# Fitting a helical minibinder to 5-formyltetrahydrofolate cyclo-ligase

A protein surface that mixes oily and charged groups poses a double problem: a binder must cover the hydrocarbon without stranding charges or backbone groups away from water. This site on 5-formyltetrahydrofolate cyclo-ligase from Candidatus Adlerbacteria is such a surface, with a partly hydrophobic helix beside polar loops and short strands. All structures and binding effects described here are model predictions, and experiments might show something different.

Target sequence, possibly one domain of the enzyme: MENSDSRFVKKLLACQIAVGYQPLQDEPSPAFASPSVRFTISPDPFADPVETAKQVSVMFAETSVCLYIPGTAFDKHGTRHGRGSGWYDRFLASVPSRWMRVGLCFENSFSHTPLNRETWDQPVDWICVQKKDGMDYYETKACSL

Starting binder, 63 residues: PSEEELNEDIDELVKIAKEFKPEVPDKPLRDVFREMILEEGMTFEEAKEELLENKRKWEKNAQ

A model of the two together, with the target as the first chain:
Amino acid sequence: MENSDSRFVKKLLACQIAVGYQPLQDEPSPAFASPSVRFTISPDPFADPVETAKQVSVMFAETSVCLYIPGTAFDKHGTRHGRGSGWYDRFLASVPSRWMRVGLCFENSFSHTPLNRETWDQPVDWICVQKKDGMDYYETKACSL
Amino acid sequence: PSEEELNEDIDELVKIAKEFKPEVPDKPLRDVFREMILEEGMTFEEAKEELLENKRKWEKNAQ
């Protein structure tokens, strides 16, 4: 049987590096969700997100990257709400579009109804919802509108 | 190849995948490998070689 879990798993098996974030108290650990995480990028008030994106884009040029991304809310269409600084929106706008963006959240941050999306919001390609005894995967096809 | 032989081959592929992507559950892994062999026409050896190449690249980036 072909399903979205199978398609996500194919992409995970082909990723050459997994890039995570430093989790806040209410965020899942990307290392727990993906023990394959080898590099960490997090918002830093002393590091411009666009410059950070340029640096990591050079560092991982010609590399298949799986990028784990936190947020305060996600929906199944790929909408991501952050904490208000816009750091990830600026960062994501400046990294290669071919990188696989994986939103990672707990169940209480996943919205089953559509979230508001502003024109500057950067969507994710997949959402992984961490549950007590497993993970749910949603393929978002972020360009659906 | 018999269904039993296919399952043994897939068991081996799952073990290799778990060595570098332990977070992925067995069921989706088995589904992916069945698709590669039965629907995409890969031999077991071709699927294993692709998987080992992905593993090698992943391990290289760990150092």
């Amino acid at each position: 049987m072909e399903n979205s879990d199978s398609r996500f798993v194919k992409k995970l098996l082909a990723c050459q590096i997994a890039v995570g974030y430093q989790p806040l108290q209410d965020e899942p650990s990307p290392a727990f969700a993906s023990p394959s995480v080898r590099f960490t990028i997090s918002p830093d008030p002393f590091a411009d997100p666009v410059e950070t994106a340029k640096q990591v884009s050079v560092m991982f040029a010609e590399t298949s990257v799986c990028l784990y991304i936190p947020g305060t809310a996600f929906d199944k269409h790929g909408t991501r709400h952050g904490r208000g600084s816009g750091w990830y929106d600026r960062f994501l706008a400046s990294v290669p579009s071919r990188w696989m963006r994986v939103g990672l959240c707990f169940e209480n941050s996943f919205s089953h109804t559509p979230l508001n999306r502003e024109t500057w919001d950067q969507p994710v390609d997949w959402i992984c919802v961490q549950k007590k005894d497993g993970m749910d995967y949603y393929e978002t096809k972020a360009c659906s509108l | 190849p018999s269904e039993e032989e296919l399952n043994e081959d897939i068991d081996e592929l799952v073990k290799i995948a778990k060595e570098f992507k332990p977070e992925v559950p067995d069921k989706p892994l088995r589904d992916v490998f069945r698709e590669m062999i039965l629907e995409e026409g890969m031999t077991f050896e071709e699927a294993k070689e692709e998987l080992l190449e992905n593993k090698r690249k992943w391990e290289k980036n760990a150092q």

The binder's second helix initially lies against target S6, V9, K10 and L13. Its third helix reaches target Q16, S36 and R38, while the loop after its first helix meets target A33 to P35. Each round makes substitutions in the parent, the best design so far. Residues belong to the binder unless identified as the target's.

## Round 1: P28R and K57S

P28, in the second helix, packs against target V9, and K57, in the third, lies against target Q16. Replacing them with arginine and serine weakens the modelled interaction, so the parent stays. The variant cannot be placed reliably. A charge beside valine or the loss of lysine's long chain could be responsible.

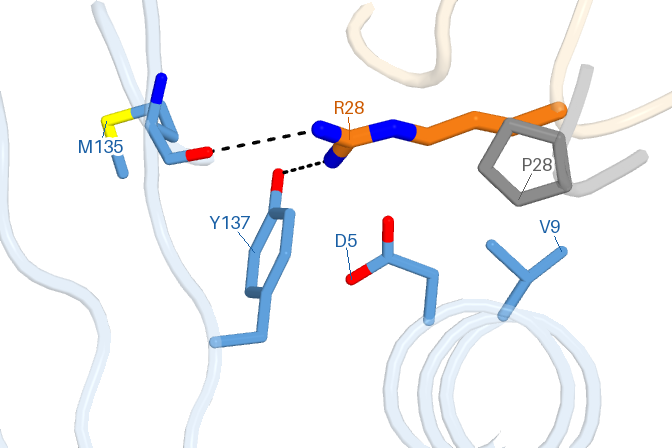
P28R is shown with target D5, V9, M135 and Y137, with the old side chain gray, the new one orange and target residues blue, as in all close-ups. The close-ups each come from a single predicted structure, whose polar contacts are dashed; only those that persist from model to model count as bonds in the text.

## Round 2: E23N and K60D

Loop residue E23 rests on target A33, S34 and P35 and hydrogen-bonds to S34, whereas K60 has no lasting contact. The pair is predicted to be helpful, and both substitutions enter the parent. N23 only grazes target F32 and P35, and D60 finds no steady partner, so the contacts leave the gain unexplained.

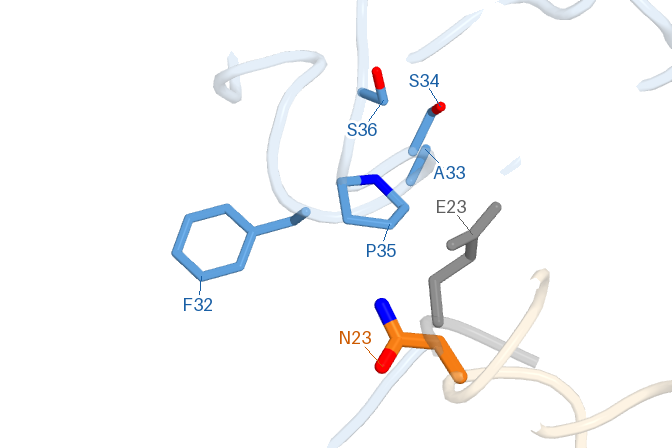
E23N is shown with target F32, A33, S34, P35 and S36.

## Round 3: L29F

L29, in the second helix, sits against target V9 and L13. Phenylalanine here is computed to be strongly unfavorable, and leucine is retained. No dependable bound arrangement emerges. An aromatic ring is chemically reasonable beside these hydrophobic residues, so the cause in this parent is unclear.

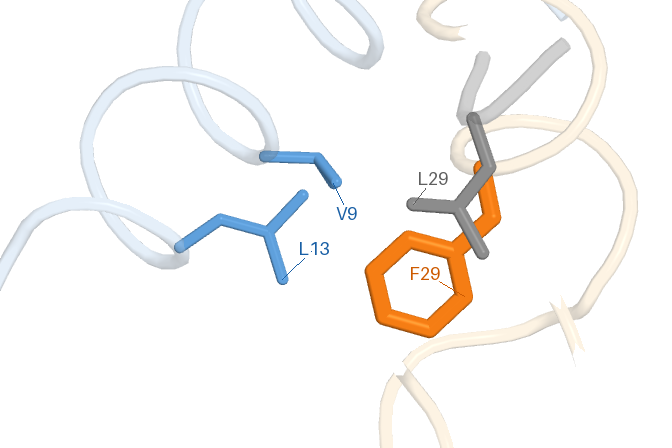
L29F is shown with target V9 and L13.

## Round 4: A17W, K21L, V32A and E35Q

A17, in the first helix, brushes target L13, and loop residue K21 hydrogen-bonds to the backbone of target L12. In the second helix, V32 covers target S6, V9 and K10, while E35 touches the similarly charged target E2.

The modelled interaction gets much weaker, and the set is discarded. With no trustworthy complex to inspect, added bulk at 17, a lost hydrogen-bond donor at 21 and reduced packing at 32 all remain possible causes.

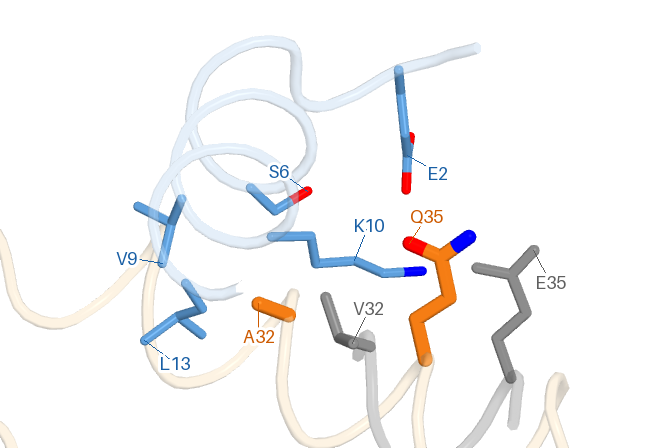
V32A and E35Q are shown with target E2, S6, V9, K10 and L13.

## Round 5: K21H, K57E, E59L and N61E

K21 bonds to the backbone of target L12, and K57 packs against target Q16. E59, in the third helix, has no stable contact, while N61, just beyond it, touches target I17. With these substitutions the modelled interaction gets stronger, and all four are carried forward.

H21 packs against target L12. E57 keeps the packing on target Q16, adds a hydrogen bond to it, and makes a backbone hydrogen bond with target R38. L59 skims target S36, and E61 has no steady partner. Elsewhere, N23 bonds to the backbone of target F32 and E35 pairs with target K10, though N54 stops packing on target L13. The added polar contacts may explain the gain, but no single substitution can claim it.

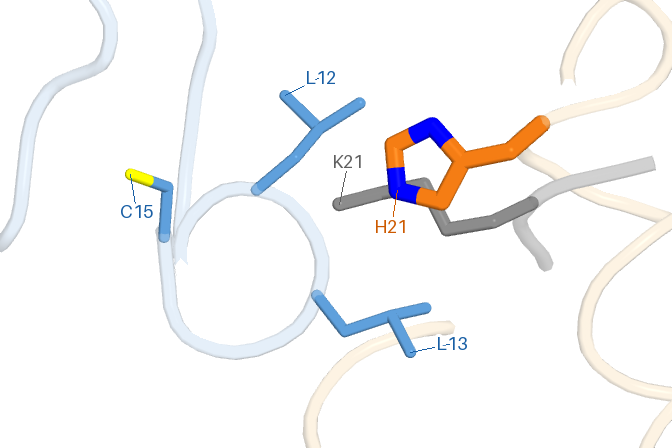
K21H is shown with target L12, L13 and C15.

## Round 6: P28I and E40W

P28 now nestles against target D5, S6 and V9, and E40, further along the second helix, forms a salt bridge with target K10. These hydrophobic replacements are predicted to be very harmful and are dropped. The binding geometry becomes uncertain. Tryptophan cannot reproduce the charge pairing, and isoleucine may fit less well than proline's compact ring.

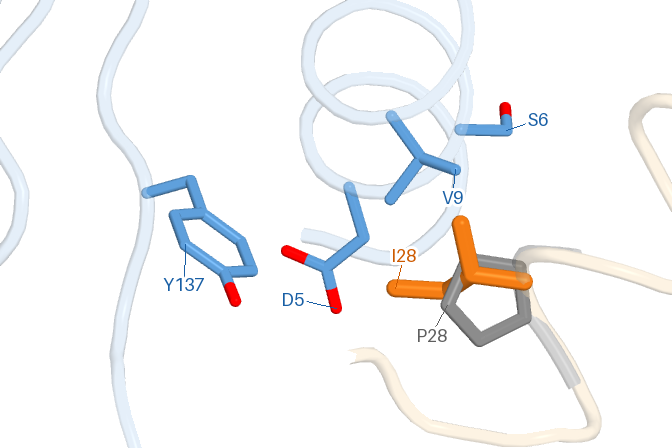
P28I, laid onto the parent's pose, is shown with target D5, S6, V9 and Y137.

## Round 7: F20L, V24I, P25N and E40M

F20, in the first helix, lightly touches target L13. In the following loop, V24 packs on target V9 and P25 grazes target Y137, while E40 pairs with target K10. The combination is computed to be highly unfavorable, leaving the parent unchanged.

The binder shifts: I24 meets target L12, and N25 packs and hydrogen-bonds with target M135 and Y137. L20 and M40 have no lasting contacts, and the links from P28 to target S6, E57 to target R38 and W58 to target C15 disappear. The new contacts apparently fail to repay those lost.

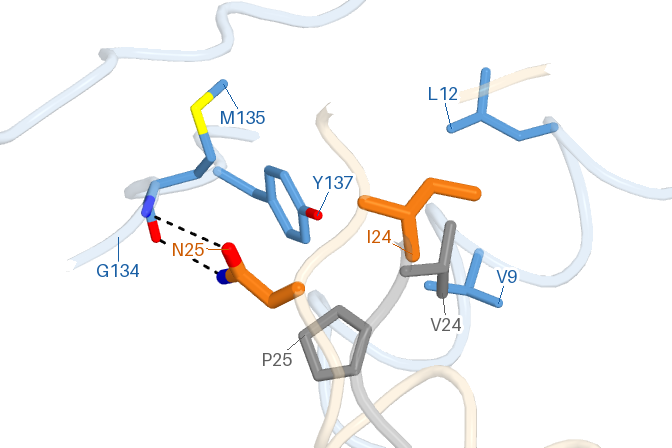
V24I and P25N are shown with target V9, L12, G134, M135 and Y137.

## Round 8: N23K, E35D, E57N and D60K

N23 bonds to the backbone of target F32, and E57 engages target Q16 and R38. E35 and D60 form salt bridges with target K10 and R38, respectively. Changing all four is predicted to be harmless but brings no clear benefit, so the parent stands.

D35 preserves its salt bridge, N57 and K60 make backbone hydrogen bonds with target R38, and K23 makes only glancing contacts. W58 gains contacts with target L12, C15 and S34, perhaps offsetting the lost bond to Q16 and charge pairing with R38.

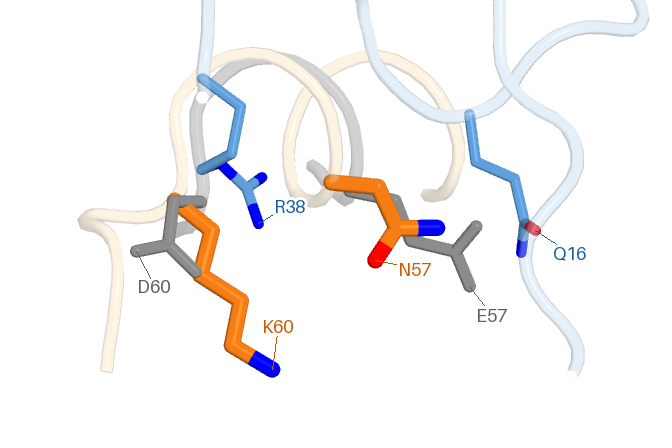
E57N and D60K are shown with target Q16 and R38.

## Round 9: P22L, D31A, E35M and N54H

Loop residue P22 packs against target P35, D31 brushes target S6, and E35 pairs with target K10. N54, in the third helix, bonds to the backbone of target L13. The modelled interaction weakens sharply, and none of the substitutions is kept. No convincing complex is found. Losing proline's rigidity, the salt bridge or the asparagine's hydrogen bond could each contribute.

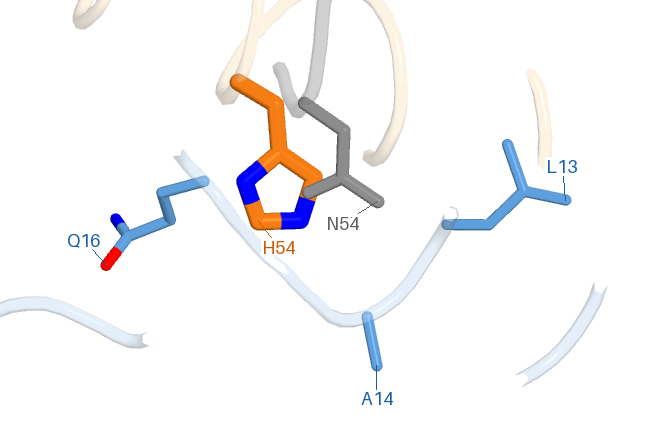
N54H is shown with target L13, A14 and Q16.

## Round 10: H21L, N23K, E57N and D60K

H21 packs against target L12, N23 bonds to target F32, E57 engages target Q16 and R38, and D60 pairs with that arginine. This set is predicted to do substantial harm and is rejected.

L21 still touches target L12 and K23 packs on target F32, but N57 scarcely reaches target Q16, and K60 brings a positive charge near target R38. V24, P28 and L29 each lose a contact with the target helix. Round 8 tolerates three of these substitutions, which casts suspicion on H21L, although the absence of E35D also distinguishes this variant.

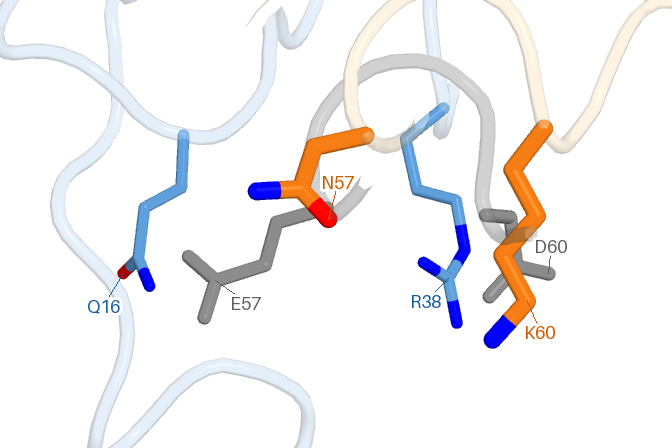
E57N and D60K are shown with target Q16 and R38.

## Round 11: L59I

L59 makes only a passing contact with target S36. Its isomer isoleucine is computed to be markedly unfavorable, so leucine stays. I59 touches the serine just as lightly, while neighboring W58 trades packing on target C15 for a bond to its backbone and contact with target S34. Isoleucine's branching near the backbone may disturb the helix end, but the contacts hardly explain so large an effect.

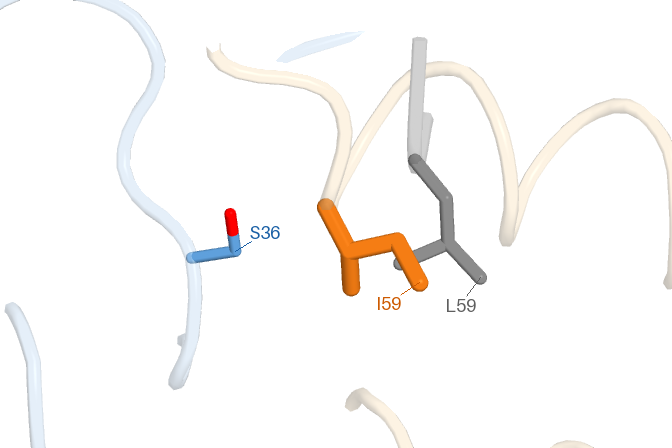
L59I is shown with target S36.

## Round 12: A17W, V24I, L29F and E40S

A17 grazes target L13, V24 touches target V9, L29 contacts both, and E40 pairs with target K10. The modelled interaction becomes far weaker, and the parent is kept. The variant has no reliable placement. Enlarging three neighbors of the same patch may crowd it, but the result does not separate their effects from each other or from the lost charge.

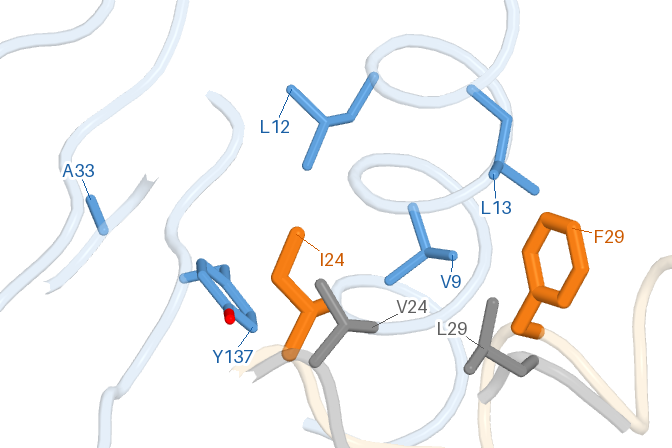
V24I and L29F, laid onto the parent's pose, are shown with target V9, L12, L13, A33 and Y137.

## Round 13: W58R

W58, in the third helix, spreads over target C15, Q16, I17 and A18, and its backbone hydrogen-bonds to that of Q16. Arginine is predicted to be severely harmful and is not adopted. R58 instead packs on and bonds to target S36. K55 picks up contacts with target L12 and L13, but E57 loses its bond to target R38. A flexible, charged chain probably cannot replace the broad surface of the indole ring.

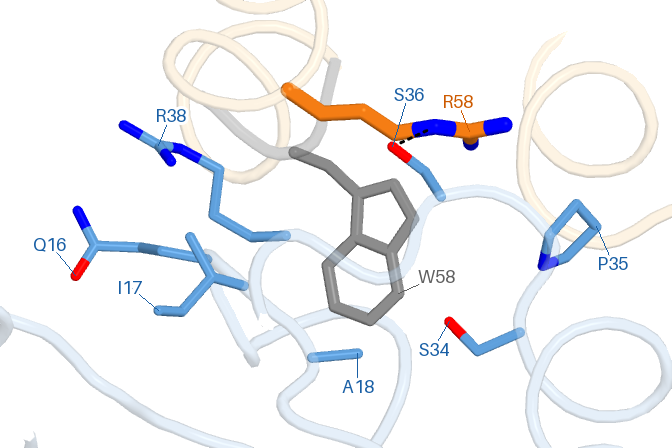
W58R is shown with target Q16, I17, A18, S34, P35, S36 and R38.

## Round 14: V32L

V32 fits against target S6, V9 and K10. With the longer leucine, the modelled interaction gets weaker, so valine remains. L32 keeps target V9 and K10 but loses S6. Although F20 and H21 gain packing on target L13, L29 loses it, and the E35 salt bridge breaks. The extra length may keep the two helices from settling together.

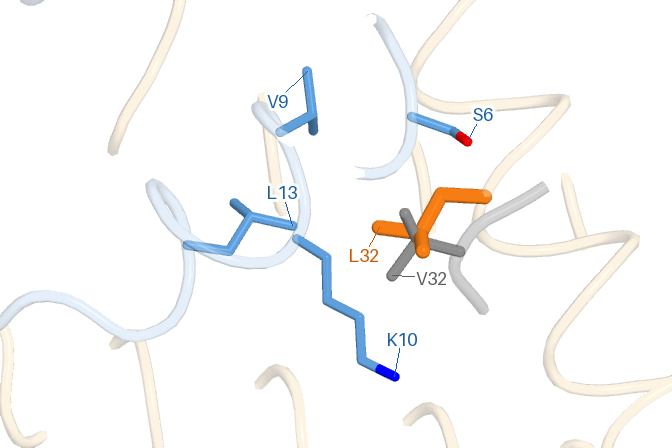
V32L is shown with target S6, V9, K10 and L13.

## Round 15: P22G

P22 rests its ring against target P35. Glycine is computed to be very unfavorable, and proline is retained. G22 hardly reaches its former partner, and the binder moves. The loop region gains contacts with target F32, S34 and Y137, while P28 and L29 leave target V9. Proline likely supplies both packing and a restraint on loop shape.

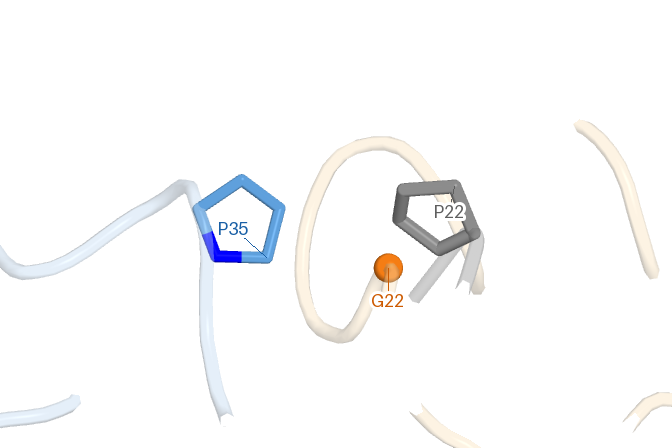
P22G is shown with target P35.

## Round 16: F33M and E40W

F33, in the second helix, packs against target L13, and E40 pairs with target K10. The predicted harm from this pair is large, and both are set aside. No bound geometry is well supported. Methionine lacks the flat ring, but E40W also appears in the unfavorable round 6, so F33M cannot be blamed alone.

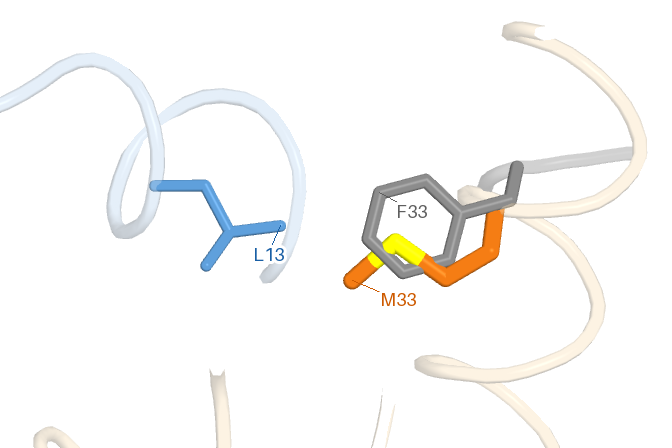
F33M is shown with target L13.

## Round 17: E35R and D60W

E35 and D60 form salt bridges with target K10 and R38, respectively. Replacing both greatly weakens the modelled interaction, and the parent holds. The complex is too uncertain to read contacts from. Two acidic partners vanish at once, and arginine at 35 would plausibly repel the target's lysine.

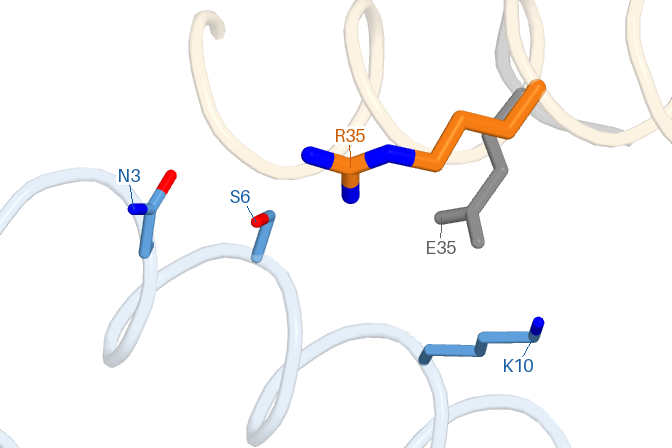
E35R, laid onto the parent's pose, is shown with target N3, S6 and K10.

## Round 18: L29F

L29 still packs against target V9 and L13, now in the parent from round 5. The modelled interaction gets much stronger with phenylalanine, and the substitution is kept.

F29 touches the same residues, perhaps covering them more fully. N23 adds packing on target F32, W58 reaches target L12, and N54 bonds to the backbone of target C15. V24 loses target V9, P28 loses target S6, and the E40 salt bridge goes. Since the same substitution is strongly unfavorable in round 3, its predicted value evidently depends on the round 5 substitutions, though which of them matters is unknown.

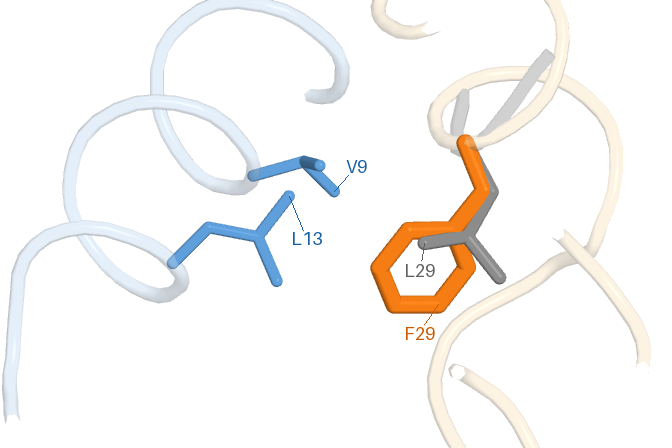
L29F is shown with target V9 and L13.

## What this target wants

The best design overall comes from round 18 and carries K21H, E23N, L29F, K57E, E59L, K60D and N61E. It has a confidently modelled interface and is predicted to bind much more strongly than the starting design.

Final binder: PSEEELNEDIDELVKIAKEFHPNVPDKPFRDVFREMILEEGMTFEEAKEELLENKREWLDEAQ

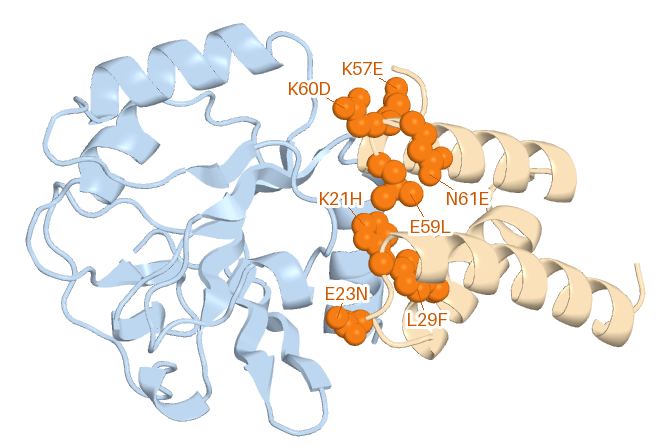
The whole final complex is shown with the target pale blue, the binder pale orange and side chains that differ from the start as orange spheres.

The predictions favor close hydrophobic cover of target V9 and L13, supplied by P28, F29, V32 and F33. Position 32 prefers compact valine to leucine, while position 29 rewards an aromatic ring only in a suitable background. A broad tryptophan at 58 covers target L12 and C15 to A18, and a rigid proline at 22 meets target P35.

Around these, the favored design has histidine at 21 against target L12, asparagines at 23 and 54 bonding to the target backbone, and glutamate at 57 engaging target Q16. Acids at 35 and 60 lie beside target K10 and R38. The evidence for these polar positions comes from combined substitutions, and some variation is tolerated. Every set that replaces E40 is computed to be unfavorable, yet its salt bridge is absent from the final complex.

The predictions argue against glycine at 22, arginine at 58, isoleucine at 59, removing both acids at 35 and 60 along with adding a positive charge at 35, and pursuing new contacts at the cost of the binder's seat on the target helix.